Engineer: The target is a MurR/RpiR family transcriptional regulator from Rhizobium, possibly just one domain: MDMIDIERSARPTTIKDLKGLVVSRTVVLPDQLKKVAQFAFERPEEMAFGTIKSISVSCGVAPQTVLRLAHAFGFNGFRDFKALFRAHLRNM

The starting binder is a nanobody, numbered sequentially along its chain: EVKLVESGGGLVQPGGSLRLSCAASGSTSDLILMGWYRQTPGKQRDLVADISDDGKIYYGDSVKGRFTISRDNTKNTVYLQMNSLKPEDTAVYYCYGDDYGENSYWGQGTQVTVSS

Predicted starting complex, target first:
Amino acid sequence: MDMIDIERSARPTTIKDLKGLVVSRTVVLPDQLKKVAQFAFERPEEMAFGTIKSISVSCGVAPQTVLRLAHAFGFNGFRDFKALFRAHLRNM
Amino acid sequence: EVKLVESGGGLVQPGGSLRLSCAASGSTSDLILMGWYRQTPGKQRDLVADISDDGKIYYGDSVKGRFTISRDNTKNTVYLQMNSLKPEDTAVYYCYGDDYGENSYWGQGTQVTVSS
């Protein structure tokens, strides 16, 4: 069972859900996390097939910043966060 | 698998101190990042602090100067010394660890209550 959730029925499943959380200020992102979020929204294929390290290099941030973005969106780790982007590409 | 166990939470008066500990057990040599989040009902998780295995530290703005994170890599244990506690620090504090691969681990949470 997840130890940290935002809401059981509000778990984001799409990029639109993620963007909605930011716009509504349900999730407030510090500047470094915004860099990773912007990269993720612009380059979903890089999120879907990248690693914490490759993404951090592409964004010019520390690797833990990528992980912190996943946490900020309510995921327990990078694997589940990455899966959202893999699913997005499947449905294009 | 890695298991994280927190201890040290409790009730304390404003201005007081608490020390949280989180011990990792299992196949723990791969944990790169360990740290603490806190959460109050109805709010976004708040990153308190984390520390990597090479000693790089981050503090959230609301705790900088009052909290100190440290890590004993030989015991796979992370500590959070919380000084000058305020009612706003009241939350469930969750330990977490990550191997930067496919695995993230979370503790069960420990309640910290700061009240007169």
């Amino acid at each position: 069972m997840d130890m940290i959730d935002i809401e059981r029925s509000a778990r984001p499943t799409t990029i639109k859900d993620l963007k909605g959380l930011v716009v509504s200020r349900t999730v407030v992102l510090p500047d470094q996390l915004k860099k990773v979020a912007q990269f993720a929204f612009e380059r979903p294929e890089e999120m879907a097939f990248g690693t914490i390290k490759s993404i951090s290099v592409s964004c010019g941030v520390a690797p833990q910043t990528v992980l912190r973005l996943a946490h900020a969106f309510g995921f327990n780790g990078f694997r589940d966060f990455k899966a959202l982007f893999r699913a997005h590409l499947r449905n294009m | 698998e890695v298991k994280l166990v927190e201890s040290g939470g409790g009730l304390v008066q404003p201005g007081g101190s608490l020390r949280l500990s989180c011990a990792a057990s299992g196949s723990t040599s791969d944990l790169i990042l360990m740290g603490w989040y806190r959460q109050t009902p109805g709010k976004q998780r708040d990153l308190v602090a984390d520390i990597s295995d090479d000693g790089k530290i981050y503090y959230g703005d609301s705790v900088k100067g009052r909290f100190t994170i440290s890590r004993d890599n030989t015991k796979n244990t992370v500590y959070l010394q919380m000084n000058s506690l305020k009612p706003e620090d009241t939350a469930v504090y969750y330990c977490y660890g990550d191997d930067y691969g496919e695995n993230s681990y979370w503790g069960q949470g420990t309640q910290v209550t700061v009240s007169s």

Where do they meet?

Analyst: Mainly on a helical stretch of the target bearing Pro63, Gln64, Leu67, Arg68 and His71, and on the region beyond it, through Arg79. The binder's framework surrounds His71, its CDR2 meets Arg68, and its CDR3 reaches Pro63, Gln64, Leu67 and Arg79. All structures and binding effects here are computed predictions, not laboratory measurements.

Engineer: Does Y100W, in CDR3, make the binder less effective?

Analyst: Yes, it is predicted to be less effective. Tyr100 rests on the target's Pro63 and hydrogen-bonds to Gln64. Tryptophan spreads onto Ile52 and Leu67 too, and the binder's Glu102 gains a salt bridge with Lys82. But the Gln64 hydrogen bond goes, as does the binder's Trp106 packing against Asn76, and these losses may outweigh the gains. Tyr100 stays.

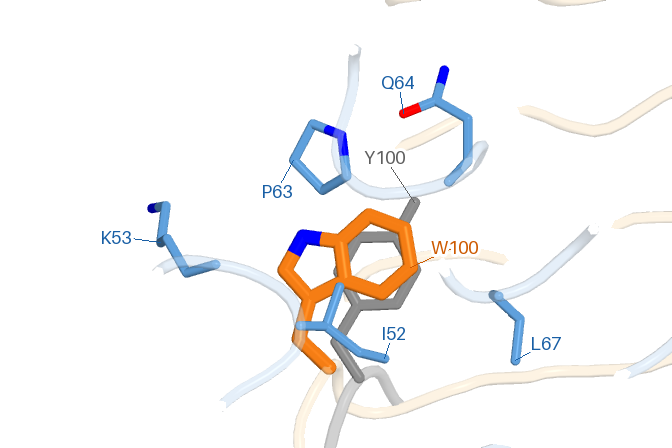
Y100W near the target's Ile52, Pro63, Gln64 and Leu67, with the old side chain gray, the new one orange and target residues blue. Each close-up shows one of several predicted models, with close polar atoms joined by dashes; the description keeps to bonds found in a majority of the models.

Engineer: Does D98M, also in CDR3, improve binding?

Analyst: No, predicted binding is far worse. Asp98 lies against the target's Leu67, which might seem a good partner for methionine, yet the mutant has no reliable docking arrangement. The position may need a short or polar side chain, so Asp98 remains.

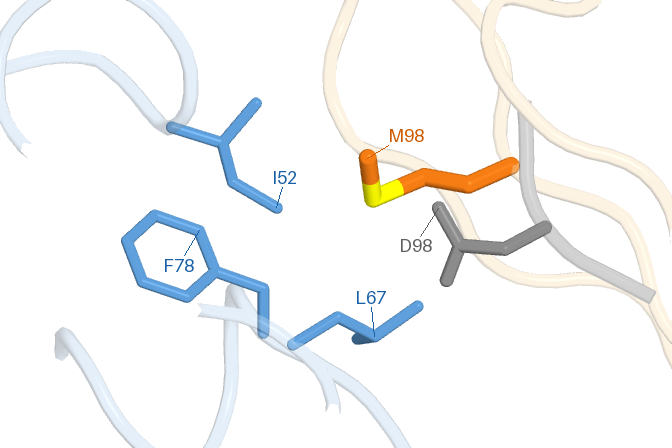
D98M with the target's Ile52, Leu67 and Phe78.

Engineer: Could S104A boost affinity?

Analyst: No, it likely reduces affinity sharply. Ser104, in CDR3, only grazes the target's Asn76, Gly77 and Phe78, but with alanine the complex cannot be modelled with confidence. Such light contacts don't explain that; perhaps the hydroxyl helps shape the loop. We keep serine.

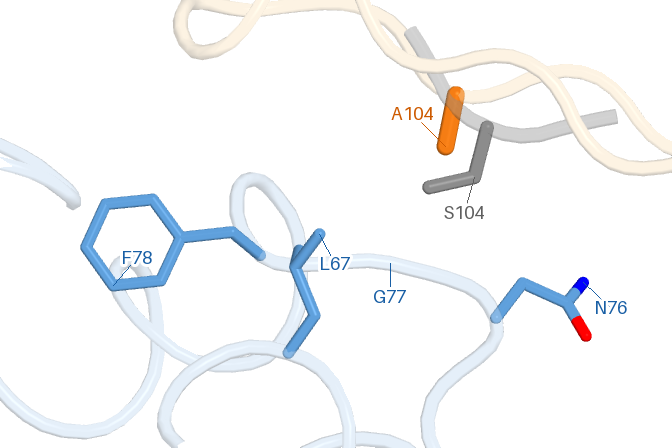
S104A beside the target's Asn76, Gly77 and Phe78.

Engineer: What is your verdict on D50E, in CDR2: help, hindrance or neither?

Analyst: A major predicted hindrance. Asp50 forms a salt bridge with the target's Arg68. Glutamate keeps the charge but adds a methylene group, and no dependable binding mode emerges. The pairing probably depends on reach as well as charge, so Asp50 stays.

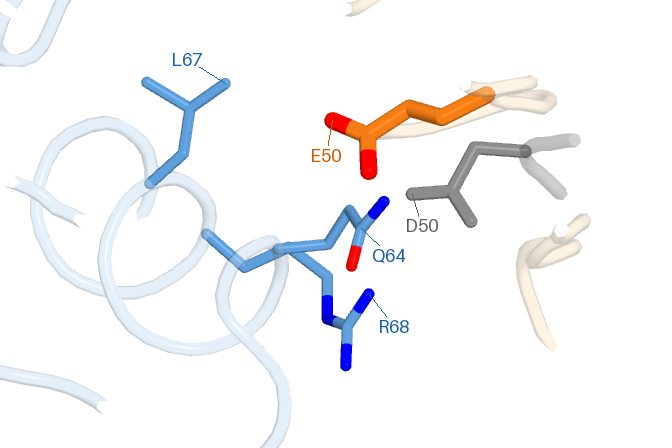
D50E with the target's Gln64, Leu67 and Arg68.

Engineer: Does E102Y, in CDR3, weaken binding?

Analyst: Yes, modelled binding is weaker. Glu102 sits against the target's Arg79, while tyrosine covers both Arg79 and Phe78. The binder shifts, its Asn103 gaining a hydrogen bond to Arg79 and its Arg45 losing one to the His71 backbone. That loss, or removing an acid from a positively charged patch, could be responsible. The mutation is dropped.

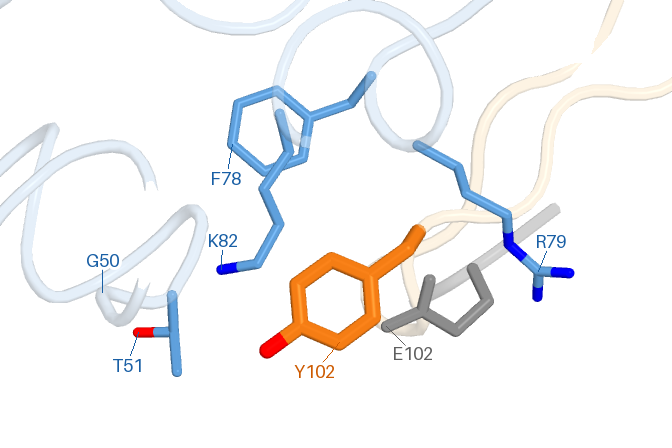
E102Y near the target's Phe78, Arg79 and Lys82.

Engineer: Does S104D make it bind better?

Analyst: No, it is expected to bind much worse. Serine's light touch on the target's Asn76 to Phe78 gives way to a complex with no trustworthy placement. With both alanine and aspartate faring badly, I infer that this spot prefers something small, polar and uncharged. Ser104 is retained.

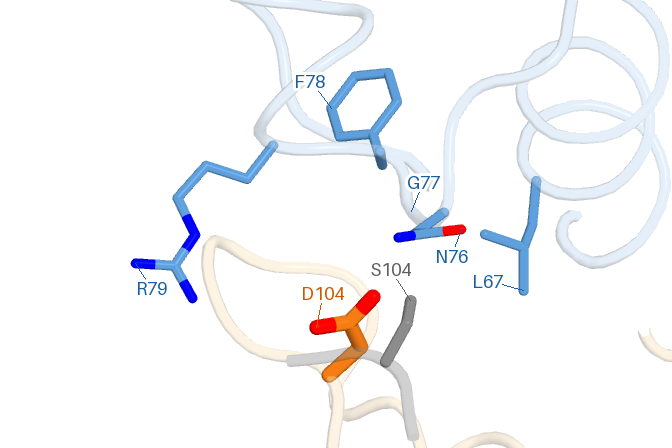
S104D alongside the target's Asn76, Gly77, Phe78 and Arg79.

Engineer: Could K56D, in CDR2, raise affinity?

Analyst: Yes, predicted affinity rises greatly. Lys56 has no consistent partner on the target. Asp56 forms a salt bridge with Arg68, hydrogen-bonds to it through the backbone, and also hydrogen-bonds to Gln64. The binder repositions, bringing its Ile32 onto Pro63, Gln64 and Leu67, while giving up Tyr37's hydrogen bond to His71 and Leu47's contact with Arg68. Replacing a positive charge with a negative one beside an arginine plausibly drives the gain. This mutant becomes the parent sequence.

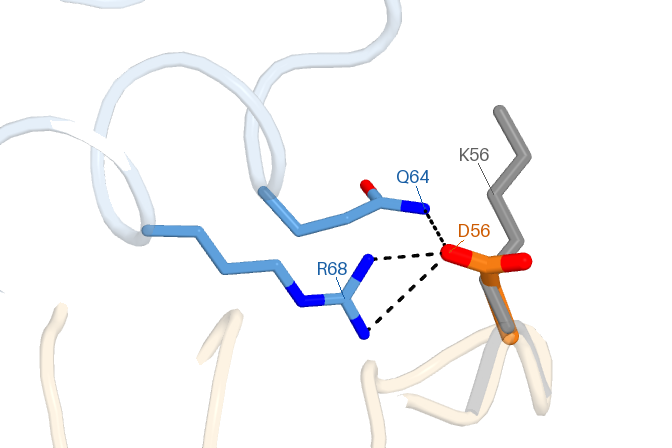
K56D with the target's Gln64 and Arg68, the old binder overlaid on the new pose.

Engineer: Is I32M, in CDR1, a help, a hindrance or neither?

Analyst: Neither, as modelled. Methionine keeps isoleucine's contacts with the target's Pro63 and Leu67 but leaves Gln64, which the binder's Leu33 picks up. Elsewhere, Glu102 gains the target's Ile52, while Tyr100 leaves Pro63 and Trp106 leaves His71. The exchanges seem to cancel, suggesting either hydrophobic side chain serves. Ile32 stays.

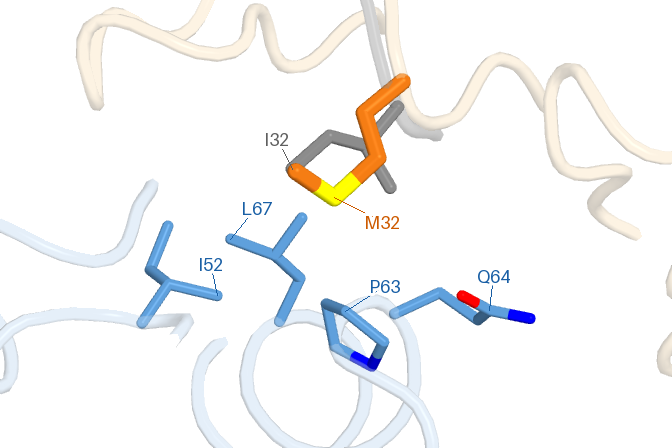
I32M with the target's Pro63, Gln64 and Leu67.

Engineer: Does I57T, in CDR2, make the binder less effective?

Analyst: No, the prediction is that it becomes more effective. Both isoleucine and threonine merely brush the target's Arg68. The binder's Glu102 gains contact with Ile52, and its Ile32 loses Pro63. These small rearrangements don't clearly explain the improvement, though a more polar residue may suit the interface's edge. The parent sequence now carries K56D/I57T.

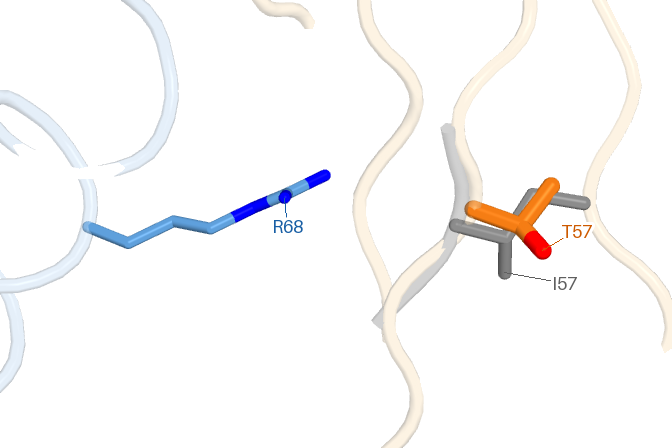
I57T near the target's Arg68.

Engineer: Does D98E strengthen binding?

Analyst: No, computed binding falls steeply. In this parent sequence, Asp98 touches the target's Leu67 and hydrogen-bonds to His71. Glutamate does both, and also reaches Gly77 and the Phe78 backbone. Despite further gains by the binder's Ile32 and Tyr96, its Arg45 loses the His71 backbone bond and Gly74 contact, and Tyr58 leaves Pro30. As with methionine, extra length may disturb the fit. We keep Asp98.

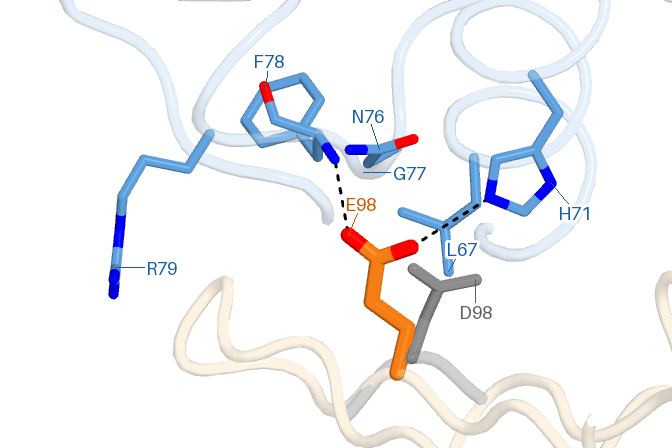
D98E with the target's Leu67, His71, Gly77 and Phe78.

Engineer: Could D50Q boost affinity?

Analyst: No, it likely lowers affinity a great deal. Asp50 lies against the target's Arg68 and pairs with its charge, whereas neutral glutamine only skims Arg68 and His71. The binder's Tyr37 regains its His71 hydrogen bond, but Arg45 loses Gly74 and its bonds to the His71 and Phe75 backbones. Together with D50E, this suggests a need for a short acid, so Asp50 remains.

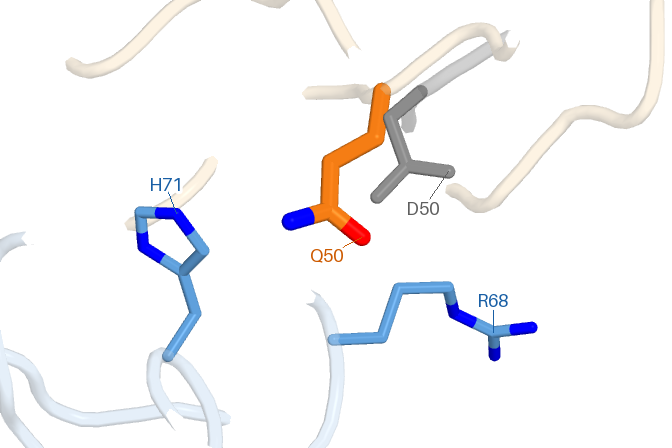
D50Q beside the target's Arg68 and His71.

Engineer: And your verdict on Y58N, in CDR2?

Analyst: Neither help nor hindrance, by prediction. Tyr58 leans on the target's Pro30 and Arg68; the smaller asparagine keeps only Arg68. The ring's contact with Pro30 therefore looks dispensable. With nothing gained, the parent sequence is unchanged.

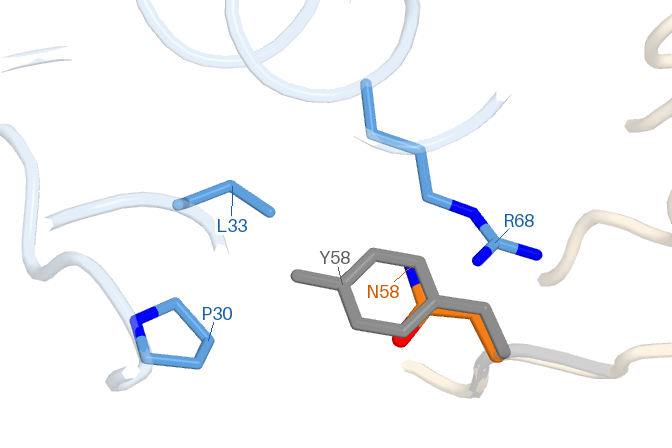
Y58N with the target's Pro30, Leu33 and Arg68.

Engineer: Does S52Y, in CDR2, impair binding?

Analyst: Yes, severely in the prediction. The binder's Ser52 nestles against the target's Gln64, and with tyrosine no convincing complex forms. A large ring probably has no room so close to the helix. Serine stays.

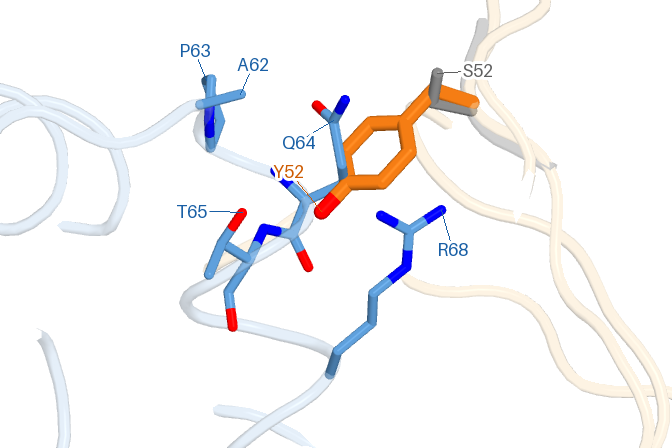
S52Y near the target's Pro63, Gln64 and Arg68, the mutant overlaid on the parent sequence's pose.

Engineer: Does N103D, in CDR3, improve binding?

Analyst: No, expected binding stays about the same. Asn103 hydrogen-bonds to the target's Arg79, and aspartate turns that into a salt bridge. The added attraction may be offset by the cost of stripping water from a charged group. Asn103 is kept.

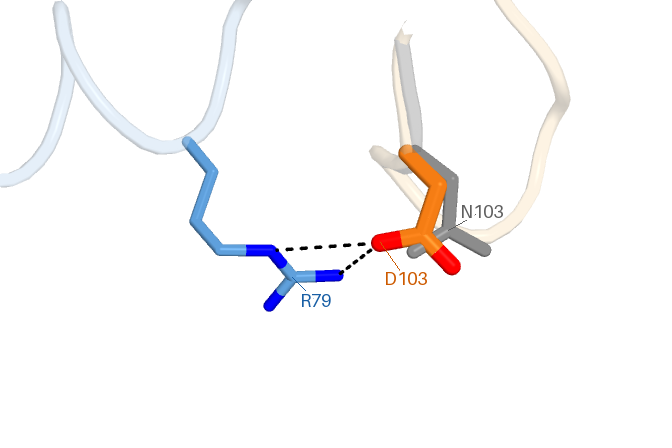
N103D beside the target's Arg79.

Engineer: Could Y100W boost affinity in the current parent sequence?

Analyst: No, predicted affinity stays level. Tyr100 now rests on the target's Lys53. Tryptophan adds Ile52 and Pro63, and the binder's Leu33 picks up Gln64. This time tyrosine has no Gln64 hydrogen bond to lose, which may be why the swap is harmless here. The wider contact still brings no evident benefit, so Tyr100 stays.

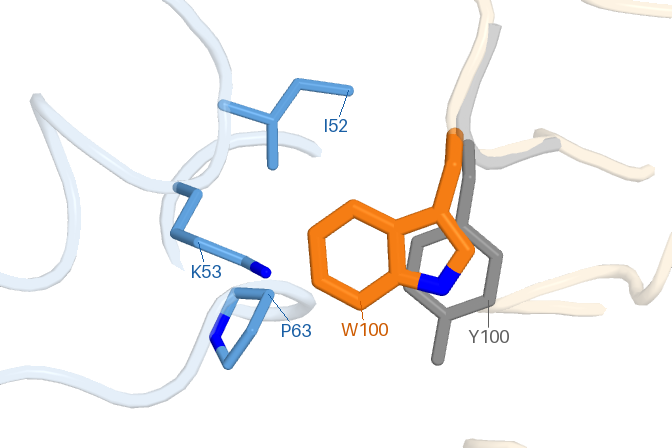
Y100W with the target's Ile52, Lys53 and Pro63.

Engineer: What about D56K: help, hindrance or neither?

Analyst: A large hindrance, as computed. Restoring lysine removes Asp56's bonds to the target's Gln64 and Arg68, leaving only glancing contact with Ala62 and Gln64. The binder shifts, and although its Tyr37 and Arg45 gain contacts with His71, its Ile32 and Leu33 both leave Leu67. This supports the importance of the acid, even with Thr57 present. Asp56 is retained.

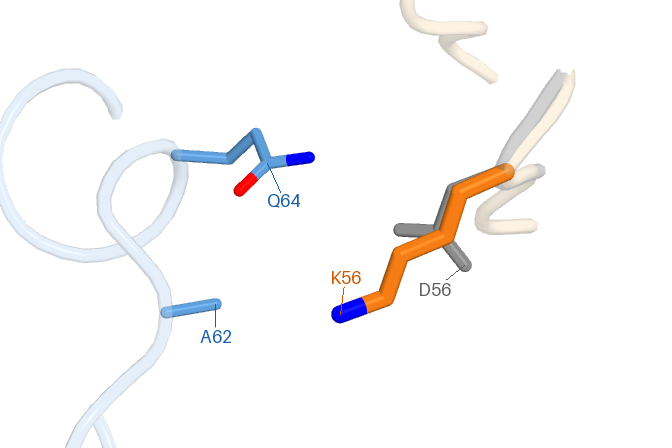
D56K near the target's Ala62 and Gln64, the old binder overlaid on the new pose.

Engineer: Which design comes out best overall?

Analyst: The K56D/I57T mutant, which has a confidently modelled interface and is predicted to bind far better than the starting design: EVKLVESGGGLVQPGGSLRLSCAASGSTSDLILMGWYRQTPGKQRDLVADISDDGDTYYGDSVKGRFTISRDNTKNTVYLQMNSLKPEDTAVYYCYGDDYGENSYWGQGTQVTVSS

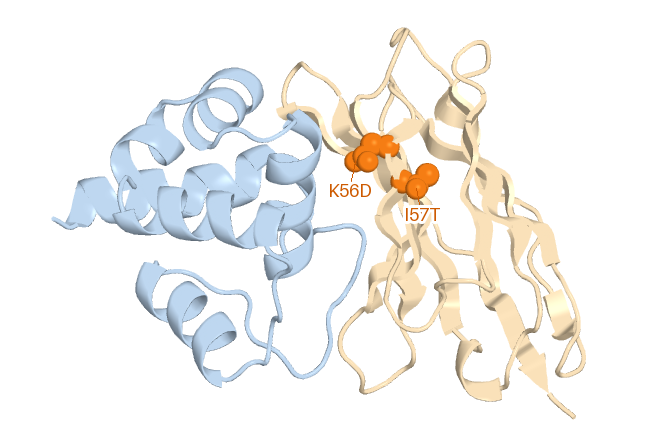
The final complex, target pale blue and binder pale orange, with side chains that differ from the start shown as orange spheres.

Engineer: So what does this target want from a binder?

Analyst: The predictions favor short acids around the target's Arg68: the binder's Asp50 and Asp56 both pair with it, and Asp56 also engages Gln64. Nearby, they favor a small Ser52 and threonine over isoleucine at 57. The target's Leu67 takes hydrophobic cover from the binder's Ile32 and Leu33, while His71 meets Asp98 and the aromatic Tyr37, Tyr96 and Trp106. The binder's Arg45 bonds to the target backbone at His71 and Phe75, a grip that loosens in several poorer mutants. In CDR3, the predictions favor Glu102, which pairs with the target's Lys82, and serine at 104. Binder positions 32, 58 and 103 tolerate the alternatives tried, as does 100 in the final pose.

They argue against lysine at 56, longer side chains at 50 or 98, tyrosine at 52 or 102, and alanine or aspartate at 104. On this surface, matching charge and side-chain length appears to matter more than adding contact.